The starting design is a 63-residue minibinder, a long loop followed by two helices, set against an SCP domain-containing protein from Mytilus. The target sequence may represent just one domain of that protein.

Target: MGGKSTVPEIKKDDWKDIALRAHNKVRKLHNAPPLKYSKDLSMYAQNHALYLKTKTKVHRSGMYCQGEHIGENIAERILPASVKEYGGKDVTQDWYNEIEQYSYYDNDPPNRTKTKCRNFTQLIWKDTKEVGFGMTVKGRRVIVVACYKPVGNIKGKYPDNVLPRLVQEESERRFSKCLSPRDNESDEDDNI

Starting binder: VPLFFDPRFDADGNLNADYSPKHAHGRPPTSEEFQRLMRALMRLAEKDPELFVKLYDKLRRRP

Modelled complex:
């Protein structure tokens, strides 16, 4: 089963660079420093993707890489015939869209909520510094693995690492907080 | 301790019969050594997927 002529077109080395730039674009929106590409993490991610290709269900490896726990985001898609490409921007957007499941009120979410948005929170995790990518395609089944170091999604660390989206109004409110009580910071915020 | 560097195993993944506890603190692999192991696993995945899965399962279970 060669699979090459019947699969969506995926640009090989370009897609990892596109994935990195897409990651860093959304991290900037959340005031997280840019990630640096790691060839070691990418080669590990590729081997994990090759392993997952042999399985009917995807799962994270839960492993250490070079003595450290790593973060892992995984996407599995069965692409319909109408889809001609799936690449680094697409997978990053899919992981980022999990922001819709995240609640900033509960900045240390219960385990069940964490699994619904785990890819998003790792994607923008402030303390993570490096990322690597791997991908496999079999027929119309595409599996993408991203590996991150240092690992994110640590209980107790979400408030410091999953920052809200940076917007002009938020910046102005923060700077003018001492001069104007226009927020509902009164007692209590939500106590408001 | 590196993920694929475990003094109980040699570079090919076989149990090291000469392992001694006082040598448990091996050096972490360089990036080049790590990348060489990863490429060998990728080639194995293509040529012998069943063995690849067995070795990968053993490696991912090690601290």
């Amino acid at each position: 089963m060669g699979g090459k002529s019947t699969v969506p077109e995926i640009k090989k080395d370009d897609w990892k660079d596109i994935a990195l730039r897409a990651h860093n674009k959304v991290r900037k929106l959340h005031n997280a420093p840019p990630l640096k590409y790691s060839k070691d993490l990418s080669m590990y991610a590729q081997n994990h993707a090759l392993y997952l290709k042999t399985k009917t269900k995807v799962h994270r490896s839960g492993m250490y890489c070079q003595g450290e726990h790593i973060g892992e985001n995984i996407a599995e898609r069965i692409l319909p015939a109408s889809v001609k490409e799936y690449g680094g921007k697409d997978v990053t957007q899919d992981w980022y869209n999990e922001i819709e499941q995240y609640s900033y009120y509960d900045n240390d979410p219960p385990n069940r909520t964490k699994t619904k948005c785990r890819n998003f929170t790792q994607l923008i995790w402030k303390d993570t510094k490096e990322v690597g990518f791997g991908m496999t395609v079999k027929g119309r089944r595409v599996i993408v693995v991203a590996c991150y170091k240092p690992v994110g999604n640590i209980k107790g660390k979400y408030p410091d690492n999953v920052l809200p989206r940076l917007v002009q109004e938020e910046s102005e409110r923060r700077f003018s907080k001492c001069l104007s009580p226009r927020d509902n910071e009164s007692d209590e915020d939500d106590n408001i | 301790v590196p993920l694929f560097f475990d003094p109980r195993f040699d570079a090919d993944g076989n149990l090291n019969a000469d392992y001694s506890p006082k040598h448990a603190h091996g050096r972490p692999p360089t990036s080049e050594e790590f990348q060489r192991l990863m490429r060998a696993l990728m080639r194995l995945a293509e040529k012998d997927p069943e063995l690849f899965v067995k070795l990968y399962d053993k490696l991912r279970r090690r601290p």

All structures and outcomes here come from computing and evaluating model interfaces, not from measurement.

The helices make most of the initial contact. In the binder's first helix, Phe34, Met38 and Met42 lie along a target helix that includes Asp40, Met43, Tyr44 and Asn47. In its second, Phe52, Val53, Tyr56 and Asp57 gather around the target's Tyr51. From the binder's long loop, Pro2 touches target Gln66 and Phe4 touches target Tyr44.

## Step 1: Lys47Ile

Replacing the binder's Lys47 with isoleucine leaves the modelled interface about the same. Neither side chain makes lasting contact with the target from this spot in the first helix, which may be why losing the charge matters little. Lysine stays.

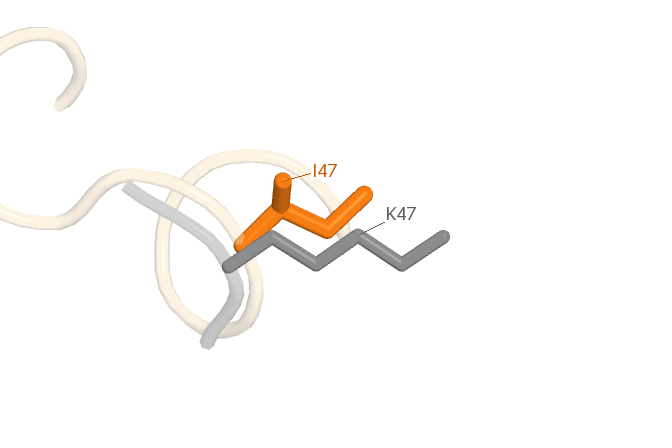
Lys47Ile, with the old side chain in gray and the new in orange; target residues, blue in close-ups, are too distant to appear here. Here and below, any dashes link polar atoms that lie close in one sampled model; the text follows the consensus of the predictions, so the two can differ.

## Step 2: Pro2Thr, Phe4Val and Ala45Ile

With these three mutations, the design is far less likely to bind, by the model. The binder's Pro2, Phe4 and Ala45 originally meet target Gln66, Tyr44 and Leu50, respectively, but the mutant cannot be placed reliably. Losing an aromatic ring or crowding Leu50 could be responsible, though the effects cannot be separated. All three are dropped.

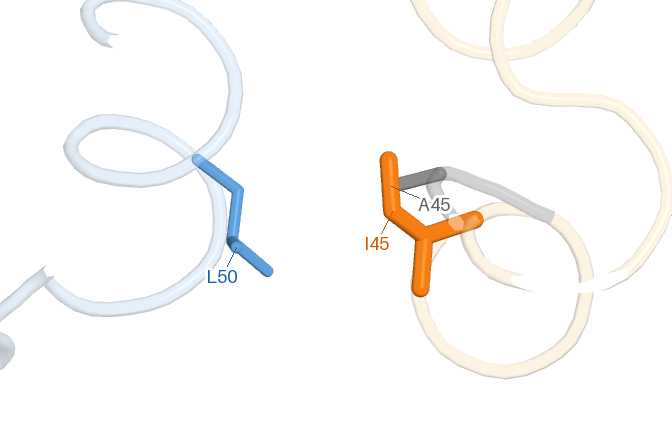
The binder's Ala45Ile mutation beside target Leu50.

## Step 3: Phe52Trp

Phe52Trp is predicted to destabilize the complex severely. In the binder's second helix, phenylalanine rests against target Leu50 and Tyr51; with tryptophan, no dependable arrangement emerges. The larger double ring may not fit there, and phenylalanine is retained.

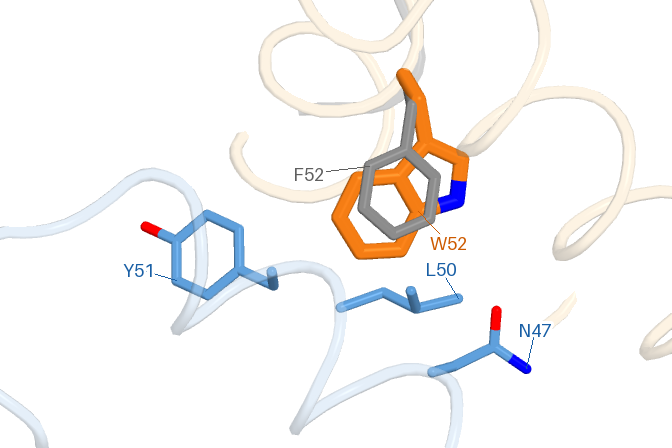
Phe52Trp with the target's Asn47, Leu50 and Tyr51.

## Step 4: Met42Leu

The modelled interface improves greatly with Met42Leu, making this the best design so far. Methionine in the binder's first helix touches target Met43, Gln46, Asn47 and Leu50. Leucine keeps only Gln46 and Asn47, including a backbone hydrogen bond to the latter.

The binder also shifts. Its Phe4 gains a backbone-to-backbone hydrogen bond with target Tyr64, and its Phe5 settles against target Ser61 and Gly62. Meanwhile, binder Ser31 loses its hydrogen bond to target Asp40, and binder Phe34 leaves target Asp40 and Gln66. The shorter, branched leucine plausibly lets the helix sit in a way that brings the two proteins' loops together.

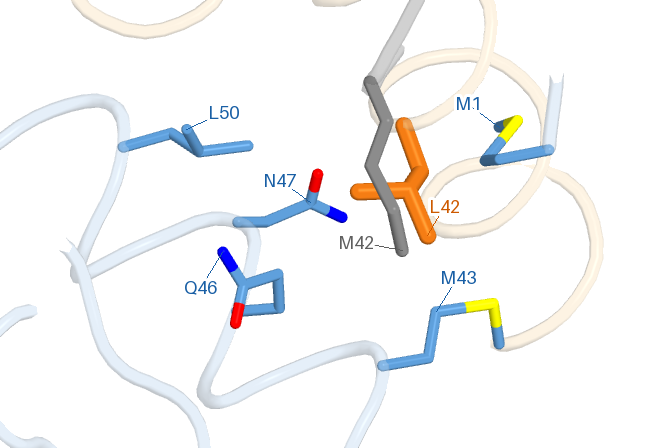
Met42Leu among target Met1, Met43, Gln46, Asn47 and Leu50.

## Step 5: Ser31Glu

Ser31Glu is about as likely to bind as the best design so far, by the model. Early in the binder's first helix, serine now donates or accepts a hydrogen bond with target Gln66. Glutamate instead lies against target Cys65 and Gln66 and forms a salt bridge with Lys149. The charge pair may only repay the lost hydrogen bond and the cost of shedding water. It is not adopted.

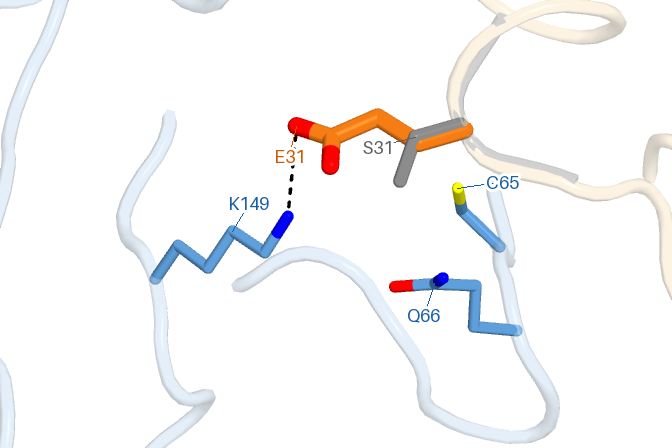
Ser31Glu near target Cys65, Gln66 and Lys149.

## Step 6: Ser31Glu, Leu37Val and Arg39Lys

Combining these first-helix mutations has no clear effect on predicted stability. Binder Glu31 again pairs with target Lys149, and position 37 makes no consistent contact with either side chain. At binder position 39, lysine leans on target Met43 as arginine does, consistent with both having long hydrocarbon stems. None is kept.

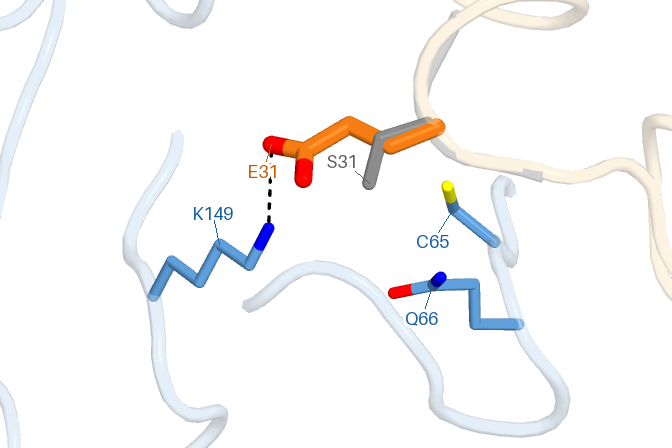
The Ser31Glu site with the target's Cys65, Gln66 and Lys149.

## Step 7: Gly13Asn, Phe52Leu and Arg60Leu

The modelled interface deteriorates sharply under this combination. Binder Phe52 spans target Asn47, Leu50 and Tyr51, whereas leucine reaches only Leu50. Binder position 60 moves from target Tyr51 to Ser61, and loop position 13 only grazes the target before and after. The binder's Phe5 also loses its hold on target Ser61, Gly62 and Met63.

Reduced packing around target Tyr51 is a reasonable explanation, but no single mutation can be blamed. The set is discarded.

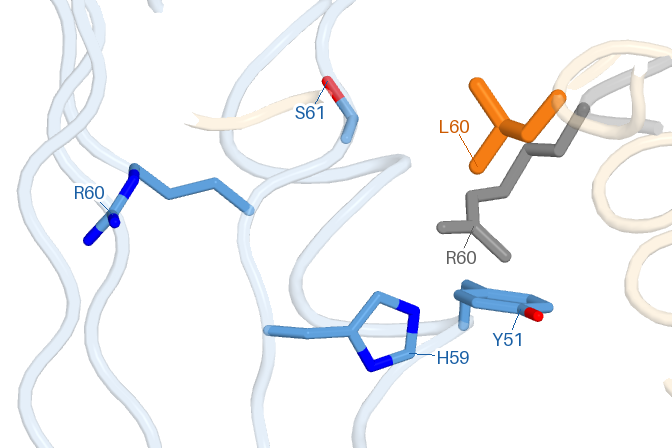
The binder's Arg60Leu with the target's Tyr51, His59, Arg60 and Ser61.

## Step 8: Pro7Thr, Ser31Glu and Gln35Arg

Together, these mutations are predicted to stabilize the complex, and they join Met42Leu in the best design so far. At binder position 35, arginine turns glutamine's hydrogen bond with target Asp40 into a salt bridge. Binder Glu31 pairs with target Lys149, although it also sits near the like-charged Asp40. Loop position 7 merely brushes the target, at Tyr64 as proline and at Ser61 and Gly62 as threonine.

Elsewhere, binder Phe34 gains contact with target Tyr64, binder Asn14 hydrogen-bonds to target Arg118, and binder Asp6 exchanges its hydrogen bond to target His69 for a backbone one. Because Ser31Glu alone was neutral, the gain probably requires at least one of its companions. Arg35 could both engage Asp40 and offset the repulsion from Glu31, but its contribution is not isolated.

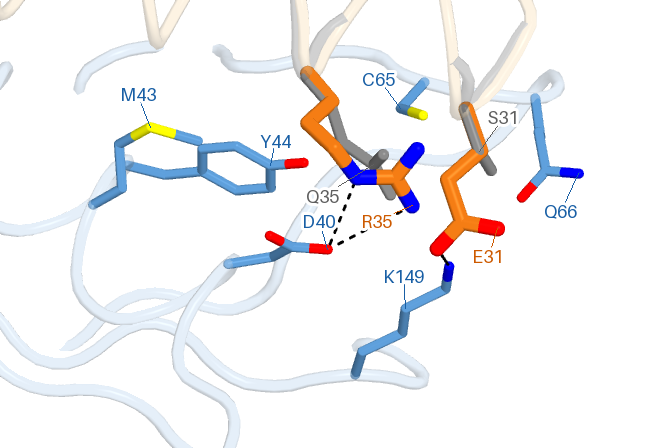
Ser31Glu and Gln35Arg with target Asp40, Met43, Tyr44, Cys65, Gln66 and Lys149.

## Step 9: Phe34Met

Phe34Met makes the design less likely to bind, by the model. From the binder's first helix, the phenyl ring nestles among target Tyr44, Met63, Tyr64, Cys65 and Ile70. Methionine retains only Tyr44. Although binder Tyr56 and Leu59 pick up target Met63, binder Phe4 loses its backbone bond and Phe5 loses some packing. A broad, rigid ring seems better suited to this pocket than a flexible chain, so Phe34 remains.

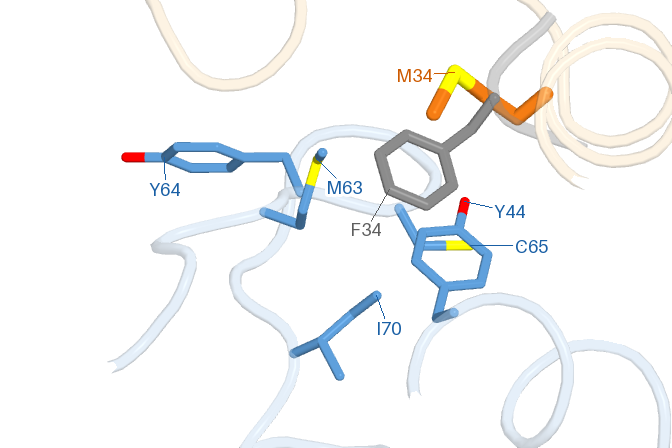
Phe34Met with target Tyr44, Met63, Tyr64, Cys65 and Ile70.

## Step 10: Ala40Phe

The modelled interface holds about steady with Ala40Phe. This position in the binder's first helix has no regular target partner, even with the large ring. A contact appears between binder Asp18 and target Lys155 without evident benefit, and the mutation is left behind.

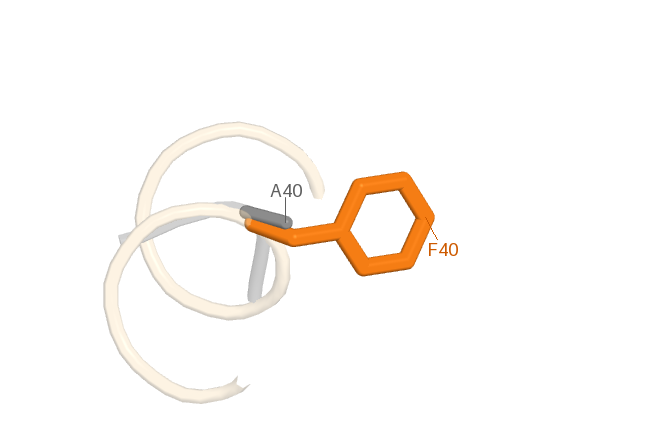
Ala40Phe, with no target residue near enough to draw.

## Step 11: Ser20Thr

Ser20Thr is predicted neither to stabilize nor to destabilize the complex appreciably. It adds a methyl group at a binder loop position where neither residue engages the target consistently. Serine stays.

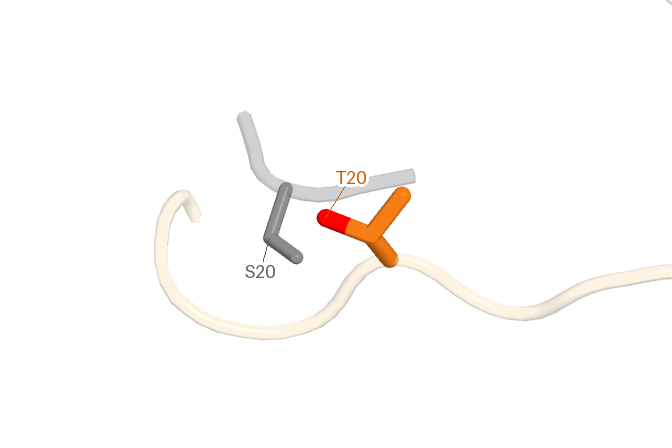
Ser20Thr, with the old binder overlaid on the new pose and no target residue in range.

## Step 12: Tyr19Phe

After Tyr19Phe, predicted binding is essentially unchanged. The ring in the binder's loop has no persistent target contact, with or without its hydroxyl. Nearby, binder Gly13, Asn14 and Leu15 lose their respective contacts with target Arg60, Arg118 and His69, suggesting that these contribute little. The mutation is not carried forward.

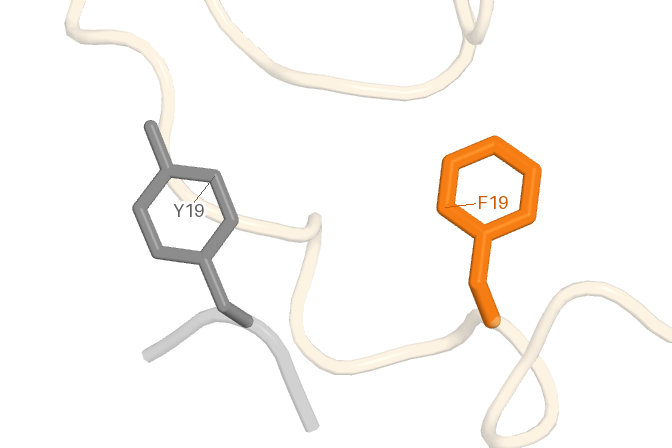
Tyr19Phe, with the earlier binder superimposed on the new pose and no target residue close by.

## Step 13: Asp6Tyr, Gly13Asp and Asp57Leu

With this trio, the modelled interface deteriorates. Binder Asp6 lies against target Tyr64 and His69 and makes backbone hydrogen bonds to Gly62 and His69; tyrosine keeps none of this. Binder position 13 loses its backbone bond to target Arg60. In the second helix, Leu57 still touches target Tyr51 but cannot supply aspartate's hydrogen bond.

The binder shifts, and its Phe4 and Phe5 lose contacts too. Disrupted pairing between the loops is a likely cause, though the mutations' individual shares are unknown. All are set aside.

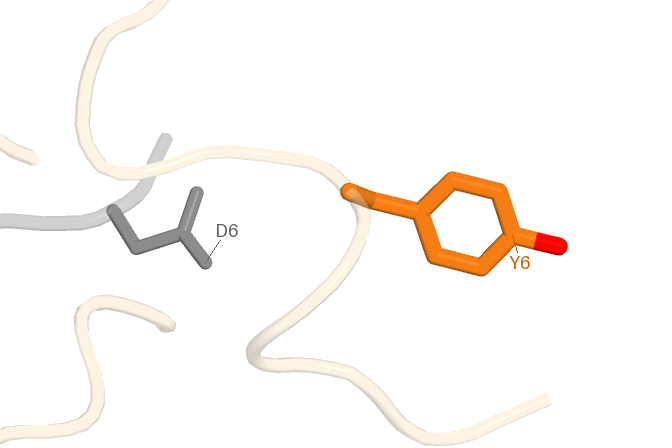
Asp6Tyr, with the old binder laid over the new pose and no target residue near enough to show.

## Step 14: Pro63Gln

Pro63Gln makes little difference to predicted stability and is not kept. The binder's terminal residue has no stable target contact in either form. Hydrogen bonds from binder Asn14 to target Arg118 and from binder Arg60 to target His59 disappear, so they may be dispensable.

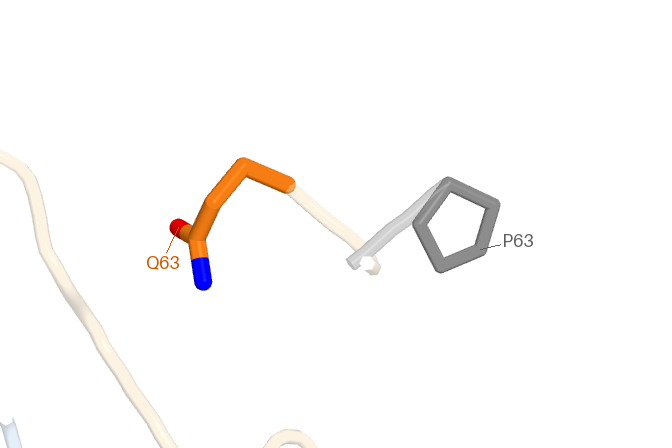
Pro63Gln, with the previous binder aligned to the new pose and no target residue within reach.

## Step 15: Arg36Glu

Reversing a charge with Arg36Glu leaves the design about equally likely to bind, by the model. Neither residue at this first-helix position holds on to the target, and binder Leu42 loses contact with target Gln46 at no apparent cost. Arginine remains.

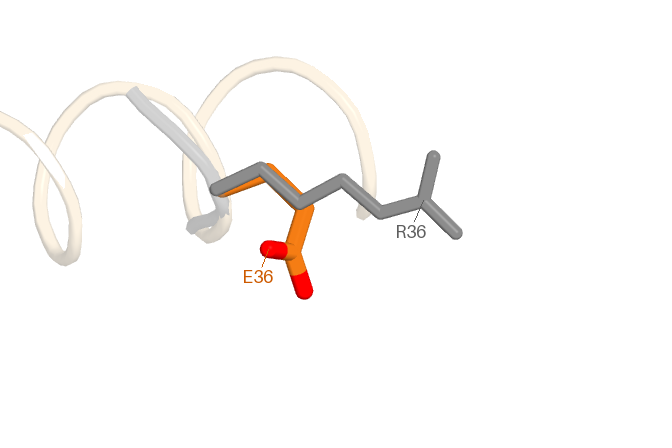
Arg36Glu, with the target too far away to draw.

## Step 16: Pro21Arg

The modelled interface is much the same with Pro21Arg. Neither proline nor arginine finds a steady partner from this part of the binder's loop. A new backbone hydrogen bond between binder Asp12 and target Arg118 brings no clear advantage, and proline is retained.

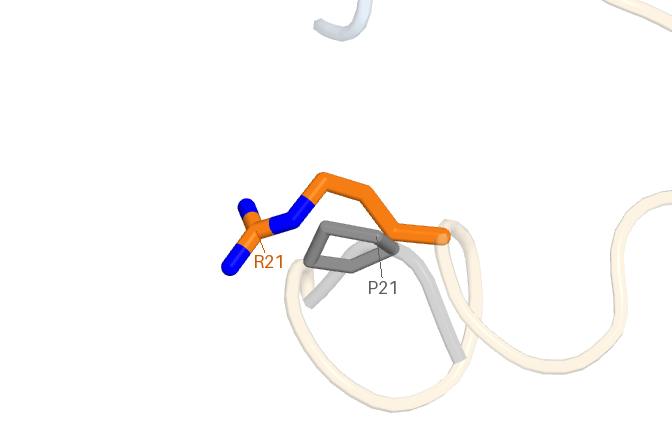
Pro21Arg, with no target residue close enough to appear.

## Step 17: Phe34Ile

Phe34Ile is predicted to destabilize the complex. Isoleucine keeps target Tyr44 and Cys65 but misses Met63, Tyr64 and Ile70. The binder moves: its Arg60 gains a hydrogen bond to target Tyr51, while its Phe5 leaves target Gly62 and its Asp6 loses the backbone bonds to Gly62 and His69. As with methionine, hydrophobicity alone appears insufficient to replace the ring, and the mutation is dropped.

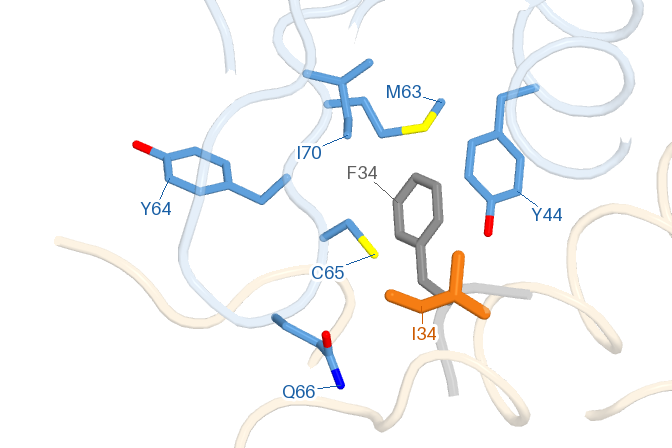
Phe34Ile with target Tyr44, Met63, Tyr64, Cys65, Gln66 and Ile70.

## What this target wants

The best design overall comes from step 8 and carries Pro7Thr, Ser31Glu, Gln35Arg and Met42Leu. Its interface is confidently predicted, and it is far more likely to bind than the starting design, by the model.

Final binder: VPLFFDTRFDADGNLNADYSPKHAHGRPPTEEEFRRLMRALLRLAEKDPELFVKLYDKLRRRP

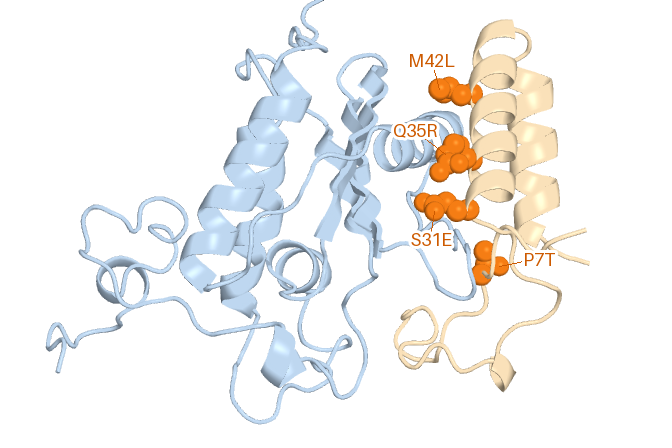
The final complex, with the target in pale blue, the binder in pale orange and side chains that differ from the start as orange spheres.

The predictions favor a binder that grips both the target helix from Asp40 to Thr54 and the loop from His59 to Ile70. In the binder's first helix, the clearest preferences are leucine over methionine at 42 and phenylalanine at 34, where the ring bridges those two target surfaces. Binder Arg35 and Glu31 complement target Asp40 and Lys149, although their predicted benefit appears only as a group with Thr7.

In the second helix, the favored design keeps aromatic Phe52 and Tyr56, hydrogen-bonding Asp57 and long-chained Arg60 around target Tyr51. In the binder's loop, Phe4, Phe5 and Asp6 hold target Ser61 to Tyr64 through backbone bonds and packing. Apart from Phe52, support for these residues comes from contacts and combined mutations only.

The predictions argue against enlarging binder Phe52 to tryptophan, replacing Phe34 with methionine or isoleucine, or pulling the paired loops apart. They offer little reward for changing binder positions without steady target contact, such as 19, 20, 21, 36, 40, 47 and 63.